# An antibody Fv against a Bacillaceae amino acid decarboxylase

An aspartate, next to a lysine in a loop of the target, meets the heavy chain of the starting Fv, while the light chain covers the nonpolar side chains nearby. The target is an amino acid decarboxylase from Bacillaceae, possibly a single domain of it. All structures and binding outcomes here are computed, and none comes from an experiment.

Target sequence: MLAVKLKGNRAIIDVRVQAAAGEHPGNDILKYVESAPKDIEFEIHVPHEAKPLVKKLEGIGMNVTTNKVDENHYYLIANL

Starting Fv: VH: EVQLQQSGPVLVKPGASVKISCKASGYDIYKNFTHWVRQSNGKSLEWIGRILAKKGLISYKHNFKDKASLTVDKSSSTAYMELHSLTSEDSAVYYCARTGIEYWGQGTTLTVSS VL: QAVVTQESALTTSPGETVTLTCRSSTGAIIAGHFVNWVQEKPDHLFTGLIAGLSTRVPGVPARFSGSLIGDKAALTITGAQTEDEAIYFCALATADPYVFGGGTKLTVL

Predicted starting complex, target first:
């Protein structure tokens, strides 16, 4: 189950633990994003650049910015 | 400081149209959703619609799609809602609110009276 | 379409803790659902209190908190004050935007 923390109009999704455990959370993230209000921002923490996820988010009309924190920590900022 | 300043109260006859303004300060109204909500006679709030001018995204609740028209004027930092074909059932206080409805205008009282 | 249900009225006293609840007809409210709380004071003055379930809007007193209690969203006022006498609405935000509850009238005596 996808763990989501809300801060105002922002949803924070951290899947680094799940990905390290060999899970593939991208489709769950996409399902959550599609069901959420259109006027919120998503902050998605991943262990790598997650280019397939970026592509999927852009495919549903979002602007996505990728930010590197360190070698094992990136986060995406996605919004309409 | 985020503020939304609405136009003053309006008294009109049935069949008229009115345009309510919502001037935003402290943020970029063009890049943020503006939501419109009304409260009729001491009771429930109804979401009317929203606009994100930057992306040209406008949505209305089904029962308002022929009643309301939403626009934004970027240069004056003002959102507008025009209401058409008014009846006494449209008498209410109308509000604009920013993204996430944490900041609200002071309301515009509309009275539709014969 | 969801129906959002709130207590119609609650009474409390200054200094007491009171909890208002918000229930969705479509199922349990869980973490990740967007529930906002707004306060209506006399002369139709609306102020946002809580955005996104538990985040206080800047400037809102710390006595206001948002949470989940069981299947419901909750607004708790810890140490209620006389100026907290107001009507409180919750709003469930979805892709088909805000659905408002009927509001809870809080009396502080």
């Amino acid at each position: 189950m996808l763990a989501v923390k809300l801060k105002g109009n922002r949803a924070i999704i951290d899947v680094r633990v799940q990905a390290a455990a060999g899970e593939h959370p991208g489709n769950d993230i996409l399902k959550y994003v599609e069901s959420a209000p259109k006027d919120i921002e998503f902050e998605i923490h991943v262990p790598h650049e997650a280019k397939p996820l970026v592509k999927k988010l852009e495919g549903i009309g979002m602007n996505v910015t990728t930010n590197k924190v360190d070698e094992n920590h990136y986060y995406l900022i996605a919004n309409l | 400081e985020v503020q939304l300043q609405q136009s003053g109260p309006v008294l009109v006859k049935p069949g008229a149209s009115v345009k309510i303004s919502c001037k935003a300060s402290g943020y970029d109204i063009y890049k943020n959703f503006t939501h419109w909500v009304r409260q009729s006679n001491g009771k429930s709030l109804e979401w009317i619609g929203r606009i994100l001018a930057k992306k040209g995204l406008i949505s209305y609740k089904h029962n308002f799609k022929d009643k309301a028209s939403l626009t934004v004027d970027k240069s004056s930092s003002t959102a507008y809602m025009e209401l058409h074909s008014l009846t006494s059932e449209d008498s209410a206080v109308y509000y604009c609110a920013r993204t996430g409805i944490e900041y609200w205008g002071q309301g515009t009282t509309l009275t539709v009276s014969s | 379409q969801a129906v959002v249900t709130q207590e119609s009225a609650l009474t409390t006293s200054p200094g007491e803790t009171v909890t208002l609840t918000c229930r969705s007809s479509t199922g349990a409210i869980i973490a990740g659902h967007f529930v906002n709380w707004v306060q209506e004071k006399p002369d139709h003055l609306f102020t946002g209190l809580i955005a996104g379930l538990s985040t206080r809007v800047p400037g809102v007193p710390a006595r206001f908190s948002g949470s989940l209690i069981g299947d419901k969203a909750a607004l708790t006022i810890t140490g209620a004050q006389t100026e907290d006498e107001a009507i409180y609405f919750c709003a469930l935000a979805t892709a088909d935007p805000y659905v408002f509850g009927g509001g809870t009238k809080l009396t502080v005596l």

H: and L: mark the heavy and light chains, and unprefixed residues belong to the target. Numbering is sequential along each chain. Each design is made from, and compared with, the best design so far.

## The loop around Pro37 and Asp39

With L:F34V in CDR-L1, predicted binding is weaker. L:Phe34 lies against Leu6, Pro37 and Ile40, and the valine design has no reliable docked position. Valine is probably too short to span this nonpolar patch.

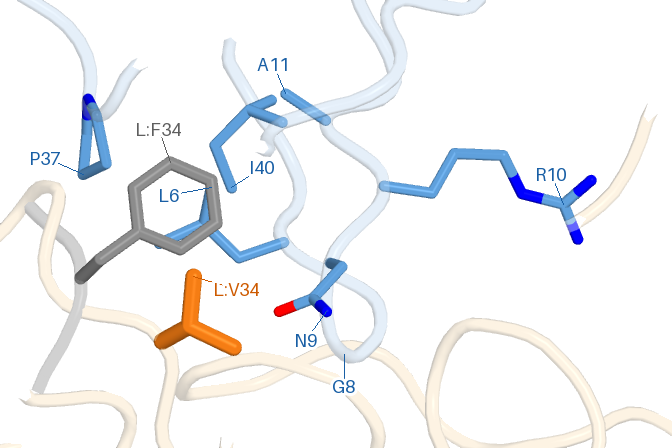
L:F34V near Leu6, Pro37 and Ile40, with the old side chain gray, the new one orange and target residues blue. Each close-up shows one of several predicted models, with close polar atoms joined by dashes; only those that persist from model to model count as bonds in the text.

L:A95P in CDR-L3 leaves predicted binding essentially unchanged. Proline rests on Ser35 just as alanine does, so its ring seems tolerated without adding anything. Alanine stays.

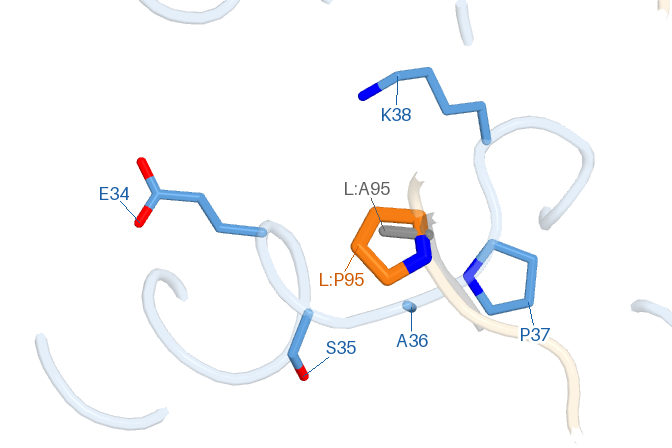
L:A95P beside Ser35, Ala36 and Pro37.

The design combining H:T99N and L:Y98F ranks worse. H:Thr99 in CDR-H3 sits against Asp39, which L:Tyr98 in CDR-L3 only grazes, and the altered Fv cannot be placed with confidence. A bulkier amide may crowd the aspartate, or the lost tyrosine hydroxyl may matter; the pair does not separate these possibilities.

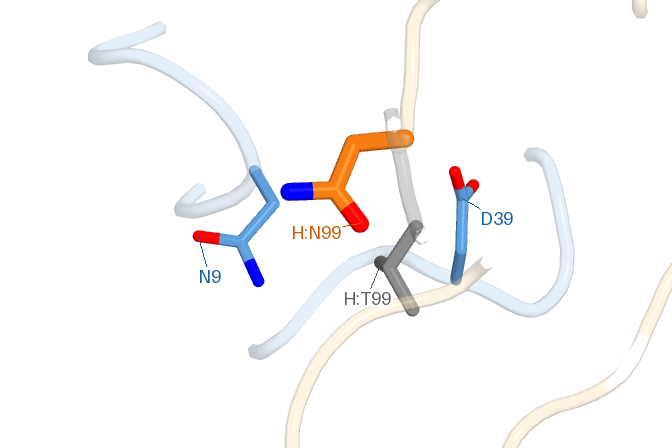
H:T99N with Asn9 and Asp39.

## The Leu6 patch and the edges of the site

Together, H:L57Q and L:G52E give a poorer predicted binder. H:Leu57 in CDR-H2 packs against Leu80, while L:Gly52 in CDR-L2 brushes Leu6 and Gly8. The model finds no convincing arrangement afterwards. Making a nonpolar contact polar could be costly, as could putting a charge where there was no side chain.

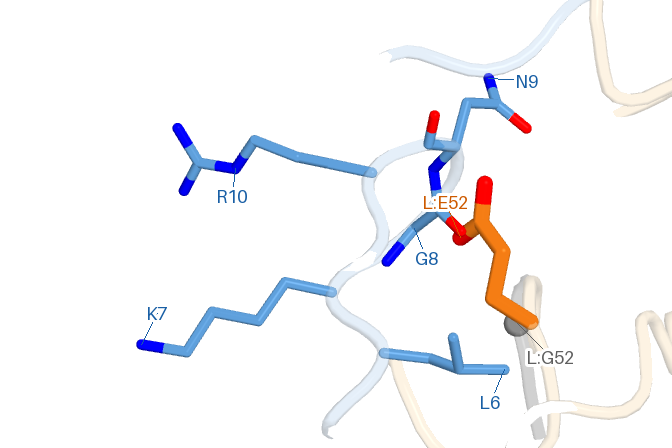
L:G52E laid onto the earlier design's pose, near Leu6, Lys7 and Gly8.

L:F34H reduces predicted binding. Its binding mode is uncertain, so the contacts with Leu6, Pro37 and Ile40 cannot be followed. Histidine keeps a ring but is smaller and more polar. Taken with valine, this suggests the patch needs both the size and the hydrophobicity of phenylalanine.

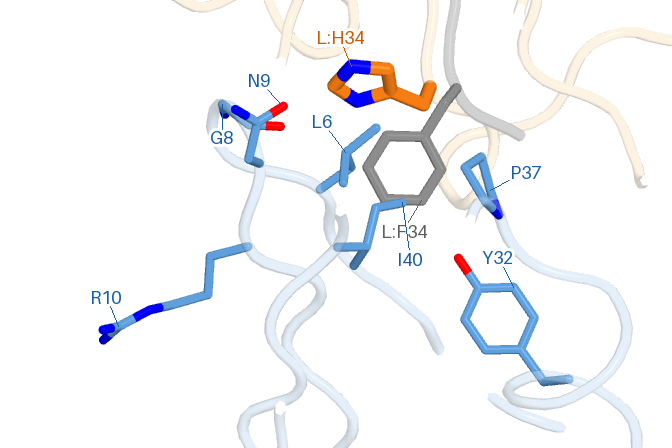
L:F34H among Leu6, Pro37 and Ile40.

A design with L:G32D and L:G52L is predicted to bind more weakly. L:Gly32 in CDR-L1 hydrogen-bonds through its backbone to Tyr32, and L:Gly52 lies close to Leu6 and Gly8. No dependable complex emerges. Both replacements of L:Gly52 come in weaker designs, hinting at limited room, but neither is tested alone.

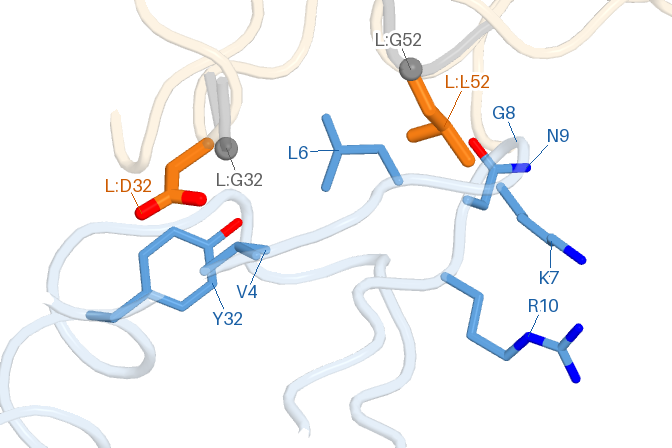
L:G32D and L:G52L laid onto the earlier design's pose, near Val4, Leu6, Gly8 and Tyr32.

L:G32T strengthens predicted binding. Threonine keeps the backbone hydrogen bond to Tyr32 and adds packing against Val4 and Tyr32. A small, uncharged side chain with a methyl group appears to fill space that glycine leaves empty. This becomes the best design so far.

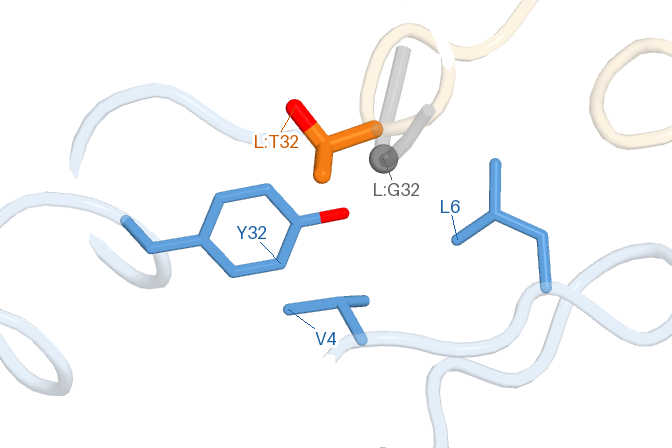
L:G32T with Val4, Leu6 and Tyr32.

## CDR-L3 and the heavy-chain loops

Adding L:P97Q gives a design that ranks better, and the change is carried forward. Neither residue at this CDR-L3 position touches the target consistently, so contacts do not explain the gain. An effect on the loop's shape is possible.

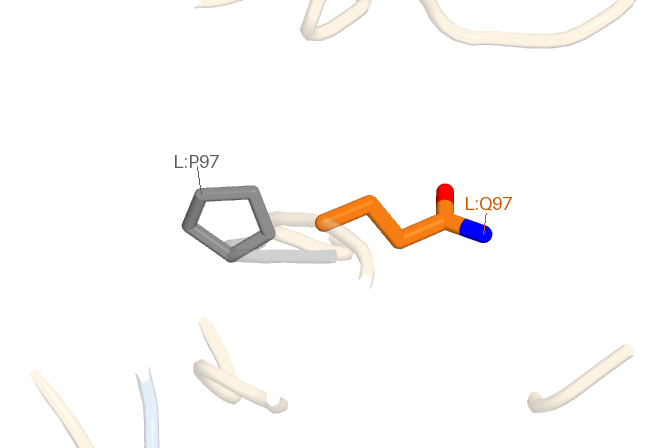
L:P97Q, with no target residue close enough to be drawn.

Predicted binding is reduced by H:L52I in CDR-H2. Leucine packs against Leu80, whereas isoleucine makes no lasting contact, and H:Arg50 now lies near the similarly charged Lys38. The isomers are equally large, so branching nearer the backbone probably costs the reach to Leu80.

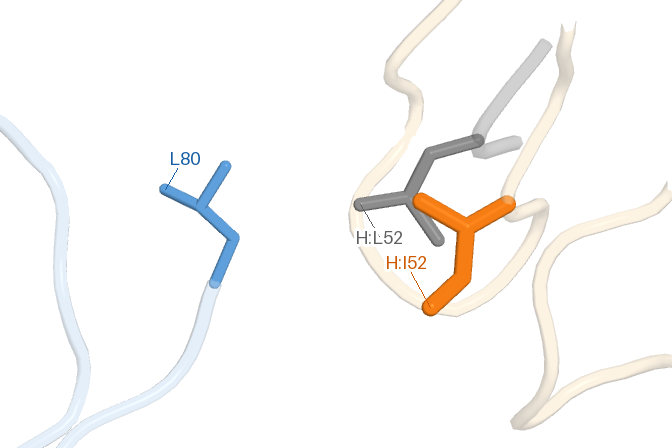
H:L52I beside Leu80.

H:G100S in CDR-H3 makes a poorer predicted binder. The glycine backbone hydrogen-bonds to Asp39, but serine only skims Asn9 and Asp39. The hydrogen bond from H:Glu102 to Asn9 also disappears. Even a small side chain seems to disturb this loop's close approach.

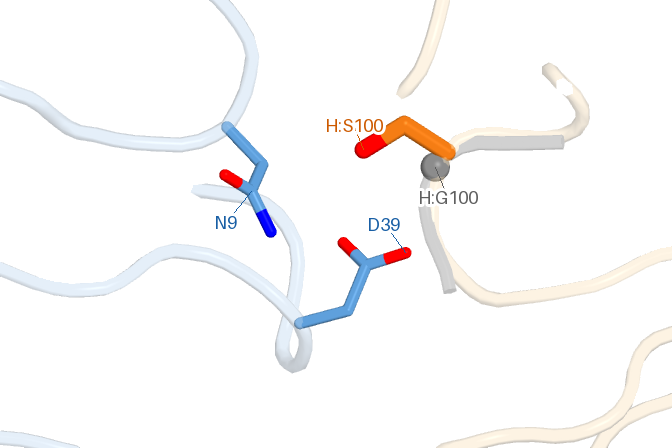
H:G100S with Asn9 and Asp39.

With H:T99S and L:A93P together, predicted binding is improved, and both join the best design so far. Serine still sits against Asp39, and proline in CDR-L3 takes over alanine's contact with Pro37. Dropping a methyl may ease the fit at the aspartate, and proline may stiffen its loop or stack more fully. The contact partners are the same, and neither change can be credited alone.

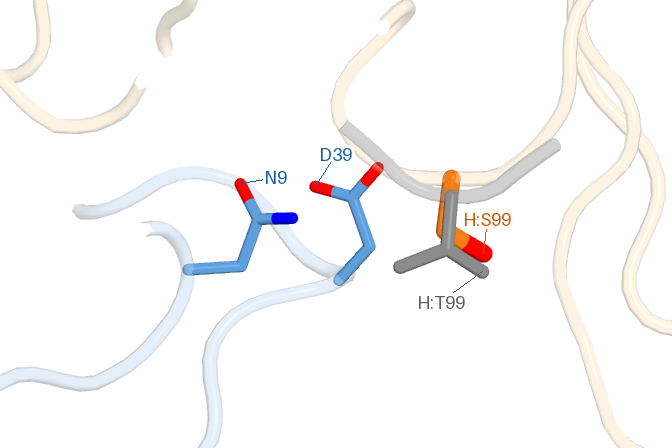
H:T99S near Asn9 and Asp39.

## Contacts across both chains

Reverting two positions with H:S99T and L:T32G makes predicted binding much weaker. H:Thr99 still meets Asp39. L:Gly32 keeps the backbone bond to Tyr32 but gives up the packing on Val4 and Tyr32, and a regained contact between H:Leu57 and Leu80 does not compensate. This fits the earlier benefit of L:Thr32, although the heavy-chain change may contribute.

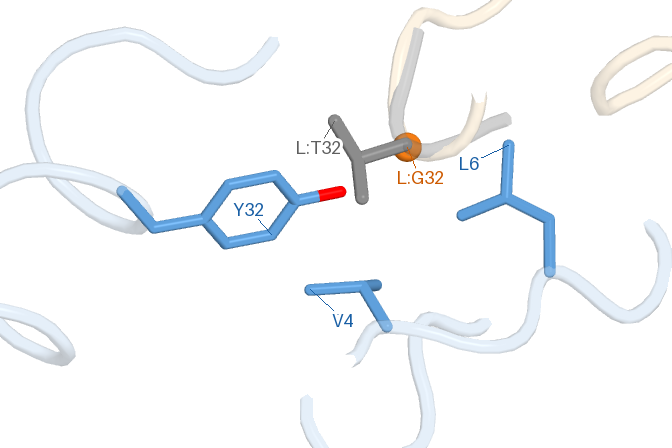
L:T32G with Val4, Leu6 and Tyr32.

The pairing of H:R50Q and L:T55I ranks far worse. In CDR-H2, glutamine hardly reaches Lys38, against which arginine packs. In CDR-L2, isoleucine still lies on Lys7 and Gly8 but lacks the hydroxyl to bond with the Gly8 backbone. H:Glu102 loses its bond to Asn9, and L:Thr32 its packing on Tyr32. H:Leu57 meets Leu80 and the L:Ala95 backbone bonds to Lys38, suggesting a shifted interface whose losses outweigh its gains.

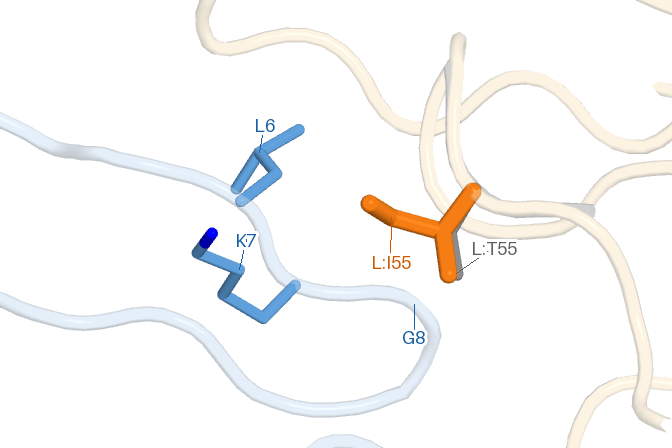
L:T55I beside Leu6, Lys7 and Gly8.

A design carrying H:K55R and L:A95L is predicted to bind far more weakly. In CDR-H2, arginine preserves lysine's hydrogen bond to the Gly61 backbone and its packing on Leu80. Leucine lies against Lys38 instead of alanine's partner Ser35, and the bond from H:Glu102 to Asn9 is lost. Leucine may be too long where alanine and proline both fit, but its effect is not isolated.

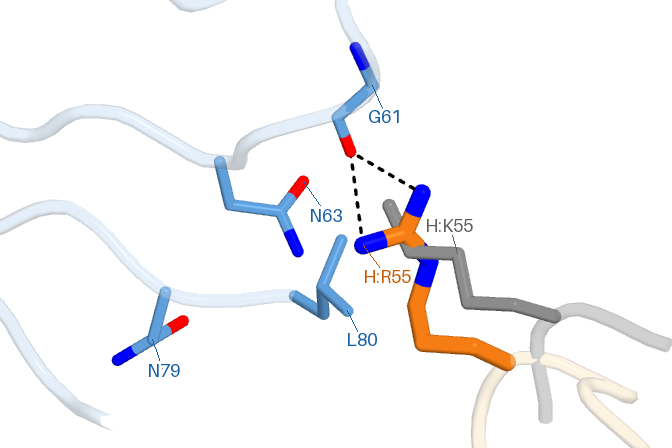
H:K55R near Gly61, Asn63 and Leu80.

H:G100K greatly reduces predicted binding. Glycine's backbone bonds to Asp39, whereas the lysine design settles into no trustworthy pose. Although its charge complements aspartate, the result agrees with serine in suggesting that this position needs glycine's small size or flexibility.

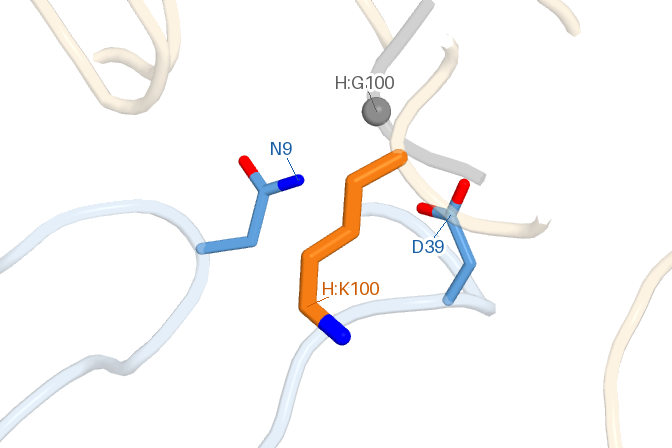
H:G100K near Asn9 and Asp39.

## What the target wants

The best design overall carries H:T99S, L:G32T, L:A93P and L:P97Q. It ranks far better than the start, and its modelled interface is moderately confident.

Final Fv: VH: EVQLQQSGPVLVKPGASVKISCKASGYDIYKNFTHWVRQSNGKSLEWIGRILAKKGLISYKHNFKDKASLTVDKSSSTAYMELHSLTSEDSAVYYCARSGIEYWGQGTTLTVSS VL: QAVVTQESALTTSPGETVTLTCRSSTGAIIATHFVNWVQEKPDHLFTGLIAGLSTRVPGVPARFSGSLIGDKAALTITGAQTEDEAIYFCALPTADQYVFGGGTKLTVL

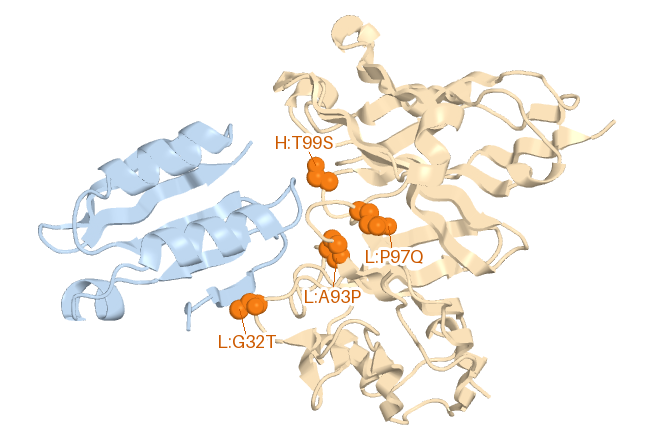
The final complex, with the target pale blue, the Fv pale orange and side chains that differ from the start as orange spheres.

The predictions favor a close, polar fit around Asp39. It hydrogen-bonds to H:His35, L:Tyr98 and the backbone of H:Gly100, with H:Phe33 and the small H:Ser99 alongside. Nearby, H:Glu102 bonds to Asn9, a link missing from several weaker predicted binders.

On the nonpolar surfaces, they favor the large aromatic L:Phe34 over Leu6, Pro37 and Ile40, the compact L:Thr32 against Val4 and Tyr32, and the reach of H:Leu52 toward Leu80. L:Gln97 is favored without any steady contact, while L:Pro93 on Pro37 and H:Ser99 are supported only as a pair.

The modelled results argue against replacing H:Gly100, putting a smaller or more polar residue at L:Phe34, or swapping H:Leu52 for isoleucine. Evidence from paired changes is less certain, but it favors keeping H:Arg50 against Lys38, H:Lys55 at Gly61 and the L:Thr55 hydroxyl at Gly8, and avoiding bulk at L:Gly52 and L:Ala95.